# Varying a minibinder against a cyanobacterial MerR-type protein

The target is an HTH MerR-type domain-containing protein from Cyanophyceae, the cyanobacteria, and the sequence used here may be just one domain of it. The site is mostly helical, with some neighboring loops, and mixes charged and polar side chains with hydrophobic ones.

Target sequence: MISGFTRQEALSITGITAGRLTYLDETELVSPQKFGNPKRPKVIYSVEQIIELKVISRLREKLSLQEIRKVLEFLKKRNYEQSLFDCKLIFVDEQLYLIENWEQFGTIVLTASGKNKGQVVIHEVGRIGEVISELKREAEKHQVLDFEKRIQGTPLAV

The starting minibinder, 86 residues long: GKTKKEKAQEKFAEKFLKLLKNYDKFFKKLTKKLANGEITQEEFERIDDEKWDKTMDEHKRLFQELKDAQGGEEPNLDFDFDYLFQ

Structure prediction before any mutation:
């Protein structure tokens, strides 16, 4: 069973730049499995790492690096469970919240507003499911070999 | 004023960022050739692997230049890599 993606595949389907890819490896935020010649290793990215790279590539224009780190940590802690993909994620005063409905959103904003004298900073992350859908479209567009077989049993096999 | 060490780190960062941006342009062009049928998937992978190897060789050379500029000491891990995240 093929369970990972090459560097070329990762670049193609996530759209991440080589600079960002290098940064993520060097800081161990997204560091692929390495094998072969230690001086010029080949790398393999897991499906979870491909999701992470796509999240970073898509959200960097909207979110700070610190906010992106919090999103990635949240996904890892929740083990990429598929129930998360339909929920909306937001930052309220640098804290990440999972929003299932309007009442939860209102409660969170009102609580934060009371603590900060009415000054609340909100950054919408959006739905992770939209990122997953884009990843699948890019894989089809770039004709990634056996993509559907490689994602079986992973969070991408919705 | 900037120290000699800080100047060497800035020079390395500028060159390395330029190196990686050049690779990104190359990869985009190569991907277009594959999409247009100008090269096969096997040729795409071989050509990209060769370019990536050369890019990583140049990175190692640039890193050695930085190390030499700092008297042979390993570069400080506190060095800010955020410039790559652009």
């Amino acid at each position: 069973m093929i369970s990972g993606f090459t560097r070329q595949e990762a670049l193609s389907i996530t759209g991440i730049t080589a600079g960002r890819l290098t940064y993520l490896d060097e800081t161990e935020l997204v560091s692929p499995q390495k094998f072969g010649n230690p001086k010029r290793p080949k790398v393999i990215y897991s499906v979870e790492q491909i999701i992470e790279l796509k999240v970073i590539s898509r959200l960097r224009e909207k979110l700070s690096l610190q906010e992106i780190r919090k999103v990635l940590e949240f996904l890892k802690k929740r083990n990429y469970e598929q129930s998360l993909f339909d929920c909306k994620l937001i930052f309220v005063d640098e804290q990440l919240y999972l929003i299932e409905n309007w009442e939860q959103f209102g409660t969170i904003v009102l609580t934060a507003s009371g603590k900060n004298k009415g000054q609340v900073v909100i950054h919408e992350v959006g739905r992770i499911g939209e990122v997953i859908s884009e990843l699948k479209r890019e894989a089809e567009k770039h004709q990634v070999l056996d993509f559907e077989k490689r994602i079986q049993g992973t969070p991408l096999a919705v | 004023g900037k120290t000699k060490k800080e100047k060497a780190q800035e020079k390395f960062a500028e060159k390395f960022l330029k190196l990686l941006k050049n690779y990104d342009k190359f990869f985009k062009k190569l991907t277009k050739k594959l999409a247009n049928g100008e090269i096969t998937q096997e040729e795409f992978e071989r050509i990209d692997d060769e370019k990536w190897d050369k890019t990583m060789d140049e990175h190692k050379r640039l890193f050695q230049e930085l190390k030499d500029a700092q008297g042979g000491e390993e570069p400080n891990l506190d060095f800010d890599f955020d410039y790559l995240f652009q």

All structures and effects on binding described here are computed predictions, not laboratory measurements.

At the start, the binder's helix 1 lies against target L11, A18, G19 and T22. Helix 2 faces target R7, Q8 and R40, while helix 3 and the loop after it sit around target R20 and Y23. Each round applies script-chosen substitutions to the working design, the highest-ranked sequence so far, and compares the variant with it. Residues belong to the binder unless marked as the target's.

## Round 1: F81Y

For the F81Y variant, binding to the target is predicted to improve. In helix 3, F81 rests against target Y23. Tyrosine keeps that contact and also reaches target E26, so its hydroxyl may suit the polar surroundings the ring has in this design. F81Y is carried forward.

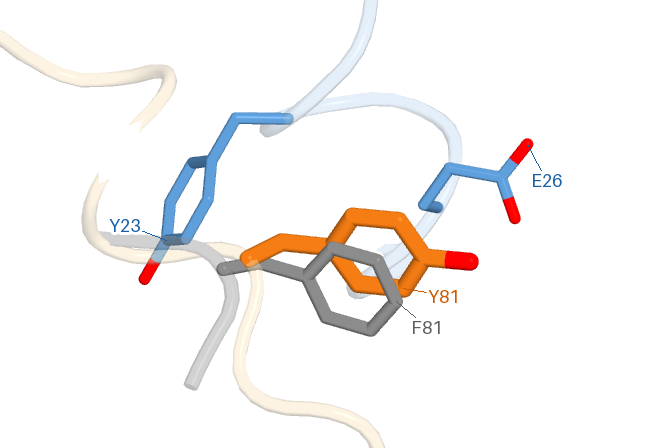
F81Y beside target Y23 and E26, with the old side chain in gray, the new one in orange and target residues in blue. Dashes in these pictures mark polar contacts in a single prediction; the discussion ignores those that don't recur across predictions.

## Round 2: D53K/Y81M

D53K/Y81M: a far worse binder in the prediction, with no reliable placement on the target. D53 in helix 2 had formed a salt bridge with target R40, and Y81 had touched target Y23 and E26. Lysine may repel the arginine, and methionine gives up the ring, but their effects cannot be separated. Neither is kept.

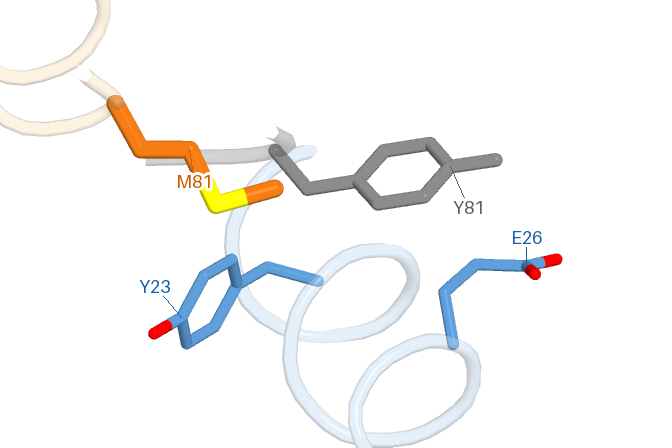
Y81M near target Y23 and E26, with the variant laid onto the earlier design's pose.

## Round 3: D48L

Under D48L, modelled binding is far worse. D48 in helix 2 makes a salt bridge with target R7 and a hydrogen bond to target Q8. A leucine side chain can do neither, which probably explains why the variant cannot be docked with confidence. D48 stays.

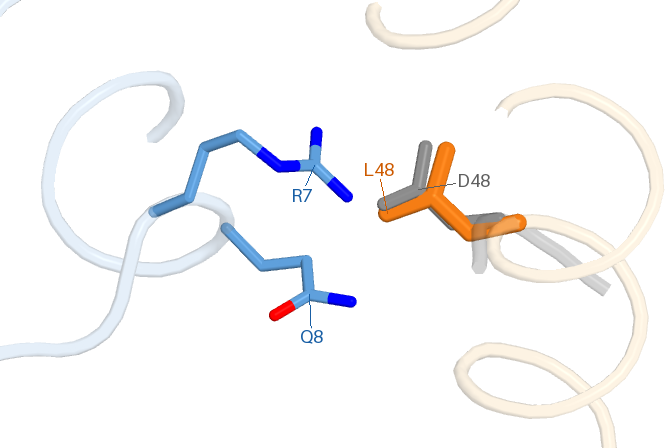
D48L near target R7 and Q8, superimposed on the earlier design's pose.

## Round 4: Y23D/F27L

Variant Y23D/F27L behaves in the prediction as a severely compromised binder. In helix 1, the binder's Y23 had hydrogen-bonded to target R7 and covered target L11 and A18, while F27 lay against target Q8 and L11. The variant's position is uncertain. Losing both rings plausibly uncovers that surface, though neither substitution can be blamed individually. Both are dropped.

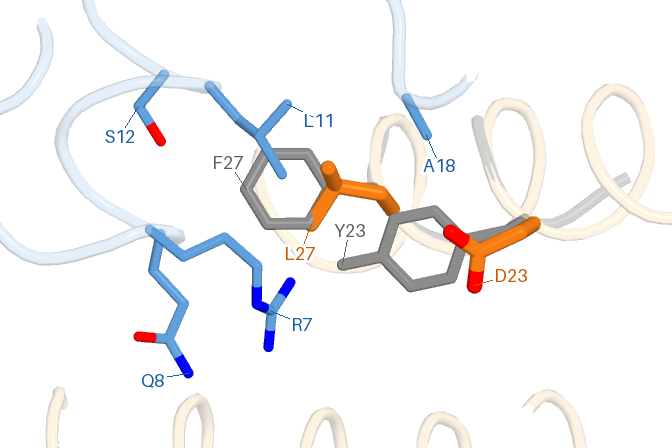
Y23D/F27L laid onto the earlier pose, with target R7, Q8, L11, S12 and A18.

## Round 5: F44I

For the F44I variant, predicted binding deteriorates sharply. F44 in helix 2 leans on target Q8, and with isoleucine no dependable complex emerges. Both side chains are hydrophobic, so shape may be the issue: a flat ring could cover the glutamine, or brace the binder's helices, where a shorter branched group cannot. F44 stays.

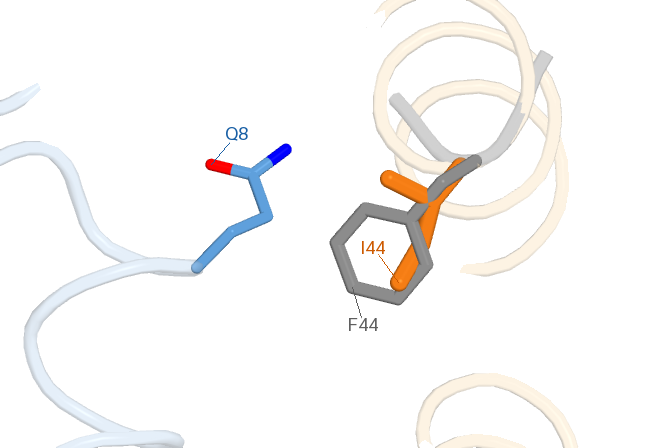
F44I next to target Q8.

## Round 6: D53L

D53L: a much worse binder, as modelled. Leucine still touches target R40 but cannot form the salt bridge. Farther away, L84 leaves target G19 and T22, and F85 loses its backbone hydrogen bond to target R20, although Y81 gains a hydrogen bond to target E26. A purely nonpolar side chain may be a poor neighbor for this charged loop. The substitution is rejected.

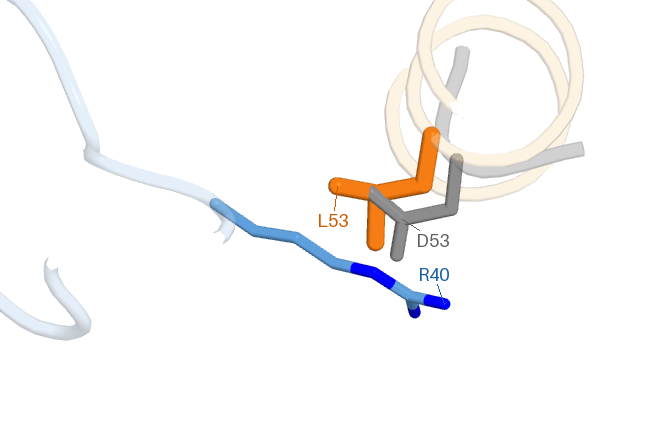
D53L next to target R40.

## Round 7: F85W

Under F85W, computed binding is better. This residue in the binder's terminal loop keeps its backbone hydrogen bond to target R20 and its packing against target R20, Y23, I56 and L65. Tryptophan picks up target L24 while letting go of target R60 and I68, an exchange that does not clearly explain the gain. F85W joins the working design.

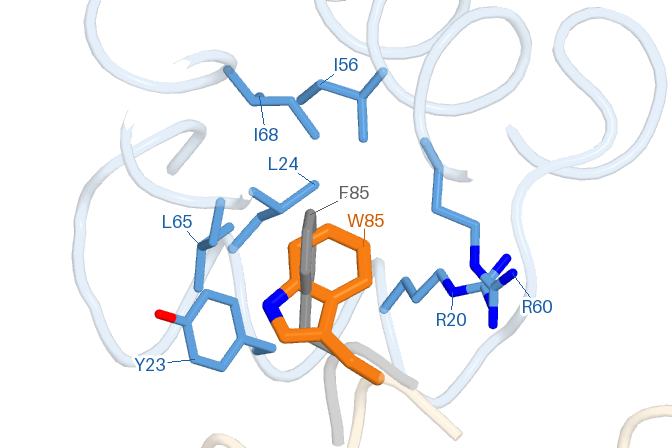
F85W among target R20, Y23, L24, I56, R60, L65 and I68.

## Round 8: L20F/D53Y

Variant L20F/D53Y is predicted to be an improved binder. In helix 1, L20 had touched only target G19, whereas phenylalanine spreads across target A18, G19 and T22. Small residues like alanine and glycine leave room for a ring to lie close to a helix. Y53 stays against target R40, trading the salt bridge for a hydrogen bond to the backbone of target P41.

Elsewhere, F16 reaches target G19, H59 takes over target E26 from Y81, and L84 leaves target T22. This round alone cannot divide the credit, and both substitutions are carried forward.

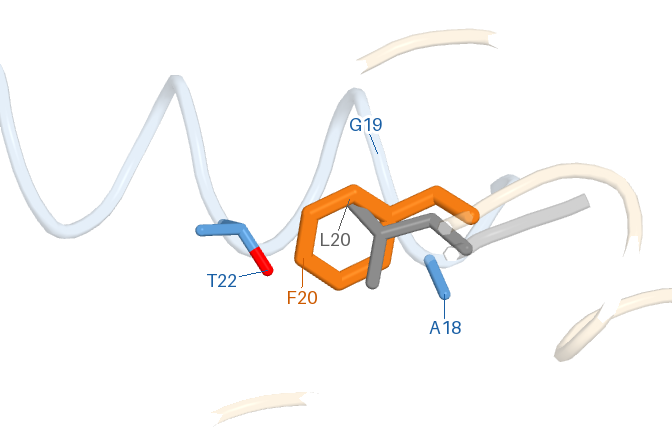
L20F with target A18, G19 and T22.

## Round 9: Y53D/Y81F

For the Y53D/Y81F variant, predicted binding is about unchanged. Aspartate gives up the bond to target P41 and restores the salt bridge with target R40. Y81, which now sits against target S64 and L65, becomes a phenylalanine without a consistent partner, suggesting that those contacts add little. The working design stands.

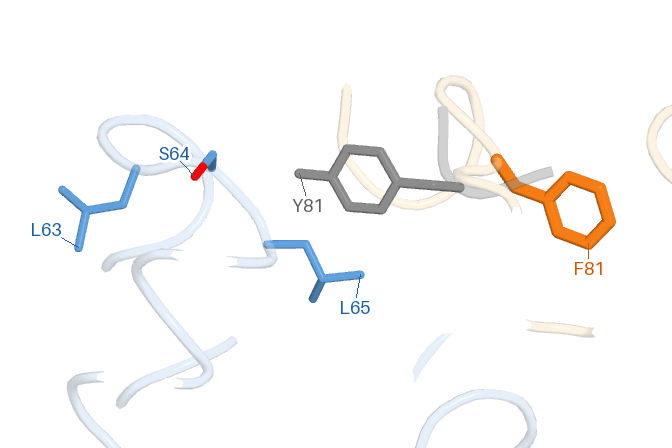
Y81F with target L63, S64 and L65.

## Round 10: Y53Q/Y81L

Y53Q/Y81L: no appreciable change in expected binding. Glutamine hydrogen-bonds to target R40 in place of target P41, preserving a polar link to that loop. Residue 81 moves from target S64 and L65 to target Y23. W85 loses target Y23, L24 and I56, while W52 gains target A18. This end of the binder seems able to rearrange at little cost. Neither substitution is kept.

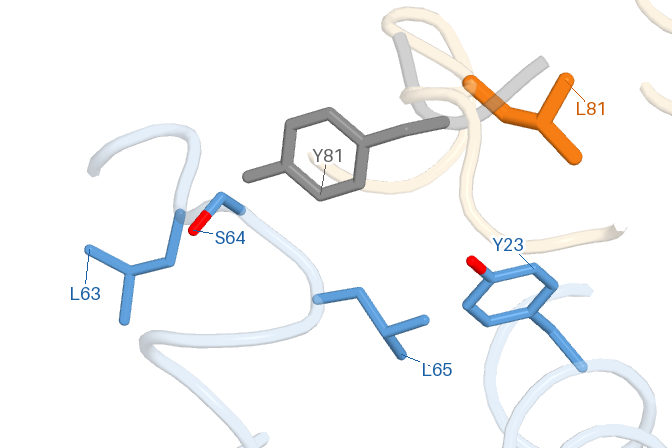
Y81L with target Y23, L63, S64 and L65.

## Round 11: F20G/F27A

Under F20G/F27A, predicted binding is far worse. F20 had covered target A18, G19 and T22, and F27 target Q8 and L11, but neither small replacement holds a lasting contact. Y81 and W85 also lose some packing, and new helix 2 contacts, including a salt bridge from D49 to target K42, do not compensate. Lost aromatic surface is a likely cause, and glycine may also loosen helix 1. The pair is discarded.

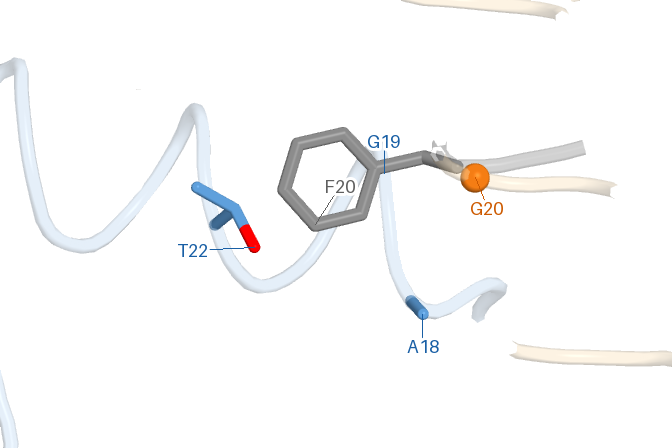
F20G with target A18, G19 and T22.

## Round 12: F16Y/E45Q

Variant F16Y/E45Q is modelled as roughly equivalent to the working design. In helix 1, residue 16 keeps target G19, loses target T22 and adds hydrogen bonds to the backbone of target G19 and Y23. Those bonds may only repay the cost of taking a hydroxyl out of water. Residue 45 in helix 2 merely grazes target Q8 in either form. Neither is adopted.

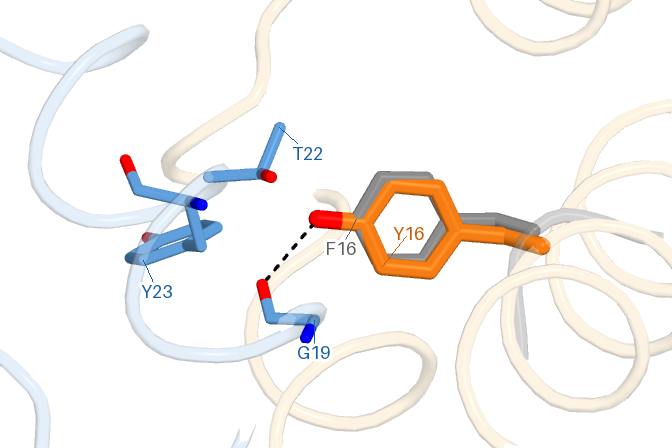
F16Y with target G19, T22 and Y23.

## Round 13: Y81F

For the Y81F variant, binding is expected to stay about the same. The ring shifts from target S64 and L65 to target Y23, and W85 loses target L24. The hydroxyl favored in round 1 seems dispensable here, perhaps because H59 now engages target E26. Y81 is retained.

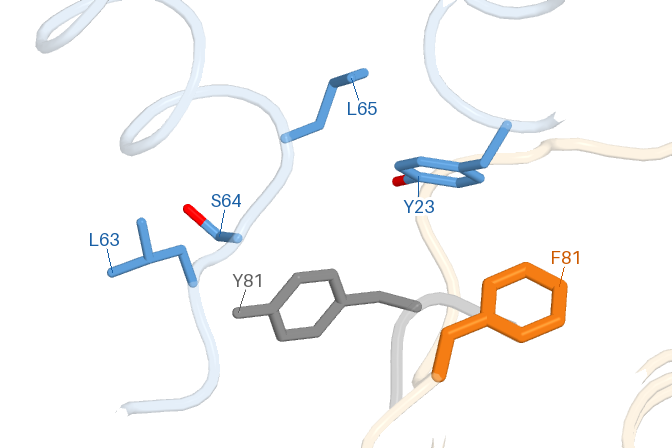
Y81F with target Y23, L63, S64 and L65.

## Round 14: Y53D

Y53D: essentially no change in predicted binding. The salt bridge with target R40 replaces the hydrogen bond to target P41, while D49 pairs with target K42 and K60 bonds to the backbone of target K39. Since undoing D53Y alone costs little, L20F probably accounts for the gain in round 8. Y53 remains.

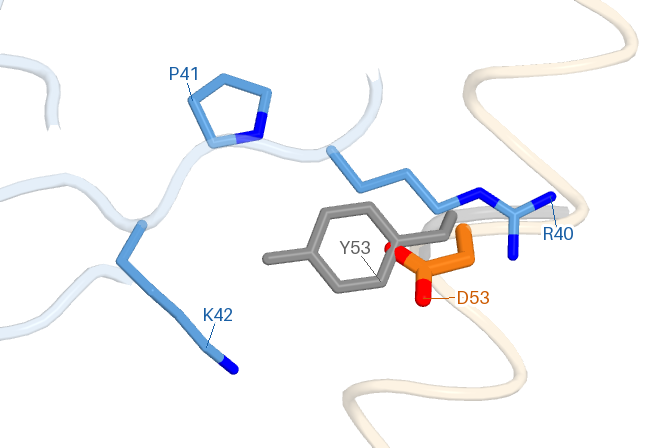
Y53D with target R40, P41 and K42.

## Round 15: W85Q

Under W85Q, modelled binding is largely unaffected. In the working design, tryptophan contacts target R20, Y23, L24, I56 and I68, whereas glutamine only brushes target T17 and R20. Y81 and L84 lose packing too, but D82 forms salt bridges with target R20 and R60, which may offset the losses. W85 stays.

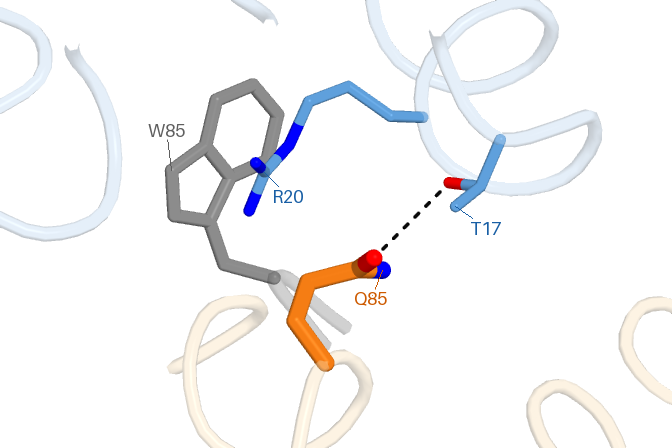
W85Q near target T17 and R20, with the old binder laid onto the new pose.

## Round 16: W85D

Variant W85D is predicted to bind about as well as the working design. Aspartate loses the tryptophan's packing and its backbone hydrogen bond to target R20, finding no regular partner, and Y81 loses target S64. No new contact explains the tie, so position 85 appears to matter less here than its extensive packing suggests. W85D is not kept.

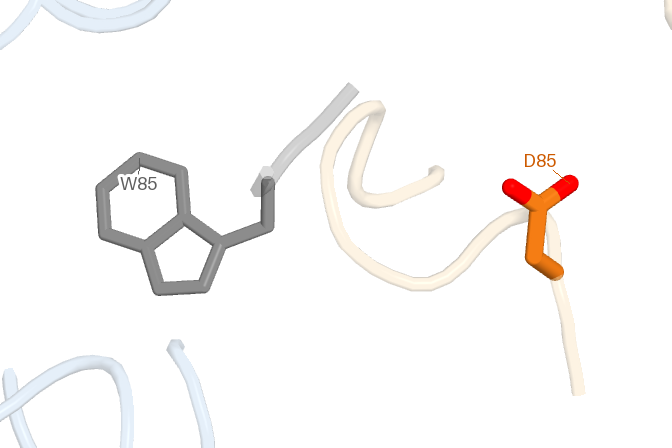
W85D with the old binder laid onto the new pose and no target residue close enough to draw.

## Round 17: W85M

For the W85M variant, computed binding holds about level. Flexible, hydrophobic methionine keeps the backbone hydrogen bond and the packing against target R20, Y23 and L24, exchanging target I56 and I68 for target L65. D82 also gains a salt bridge with target R60. This again suggests a permissive position, and the working design is unchanged.

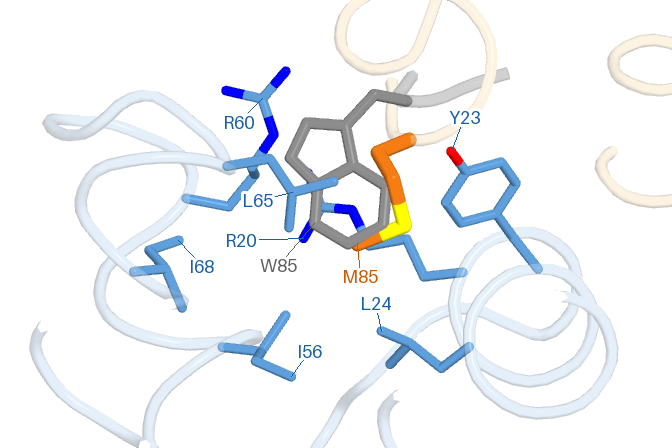
W85M among target R20, Y23, L24, I56, R60, L65 and I68.

## Round 18: F44Y/Y53D

F44Y/Y53D: little difference in predicted binding. Y44 rests on target Q8 as phenylalanine did, consistent with a preference for a ring there. D53 touches target R40, this time without a salt bridge, and the bond to target P41 is gone. W52 gains target A18, and K60 bonds to the backbone of target K39. Neither substitution is adopted.

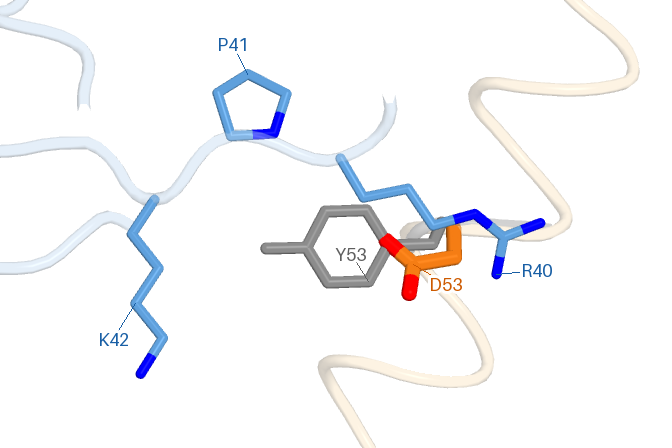
Y53D with target R40, P41 and K42.

## The final design: L20F/D53Y/F81Y/F85W

The overall best is the working design from round 8, which is predicted to bind far better than the start.

Final sequence: GKTKKEKAQEKFAEKFLKLFKNYDKFFKKLTKKLANGEITQEEFERIDDEKWYKTMDEHKRLFQELKDAQGGEEPNLDFDYDYLWQ

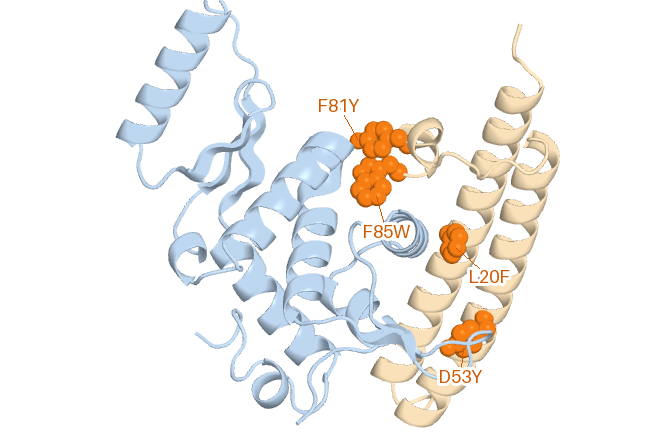
The whole final complex, with the target in pale blue, the binder in pale orange and side chains that differ from the start as orange spheres.

## What this target wants from a binder

The predictions favor an interface carried by helices 1 and 2. On helix 1, they favor aromatic side chains: F20 over target A18, G19 and T22, with the binder's Y23 and F27 around target L11. Shrinking these residues is best avoided, although that evidence comes from paired substitutions.

On helix 2, they favor aspartate at 48, facing target R7 and Q8, and phenylalanine or tyrosine at 44. Position 53, beside target R40, accepts aspartate, tyrosine or glutamine, all able to accept hydrogen bonds. Leucine at 48 or 53 and isoleucine at 44 sharply reduce predicted binding, and lysine at 53 is suspect, though never tested alone.

The C-terminal end is more forgiving. Y81 and W85 each improve predicted binding when introduced, but in the final design both can be replaced with little computed effect. A long set of contacts does not by itself show that a residue is needed.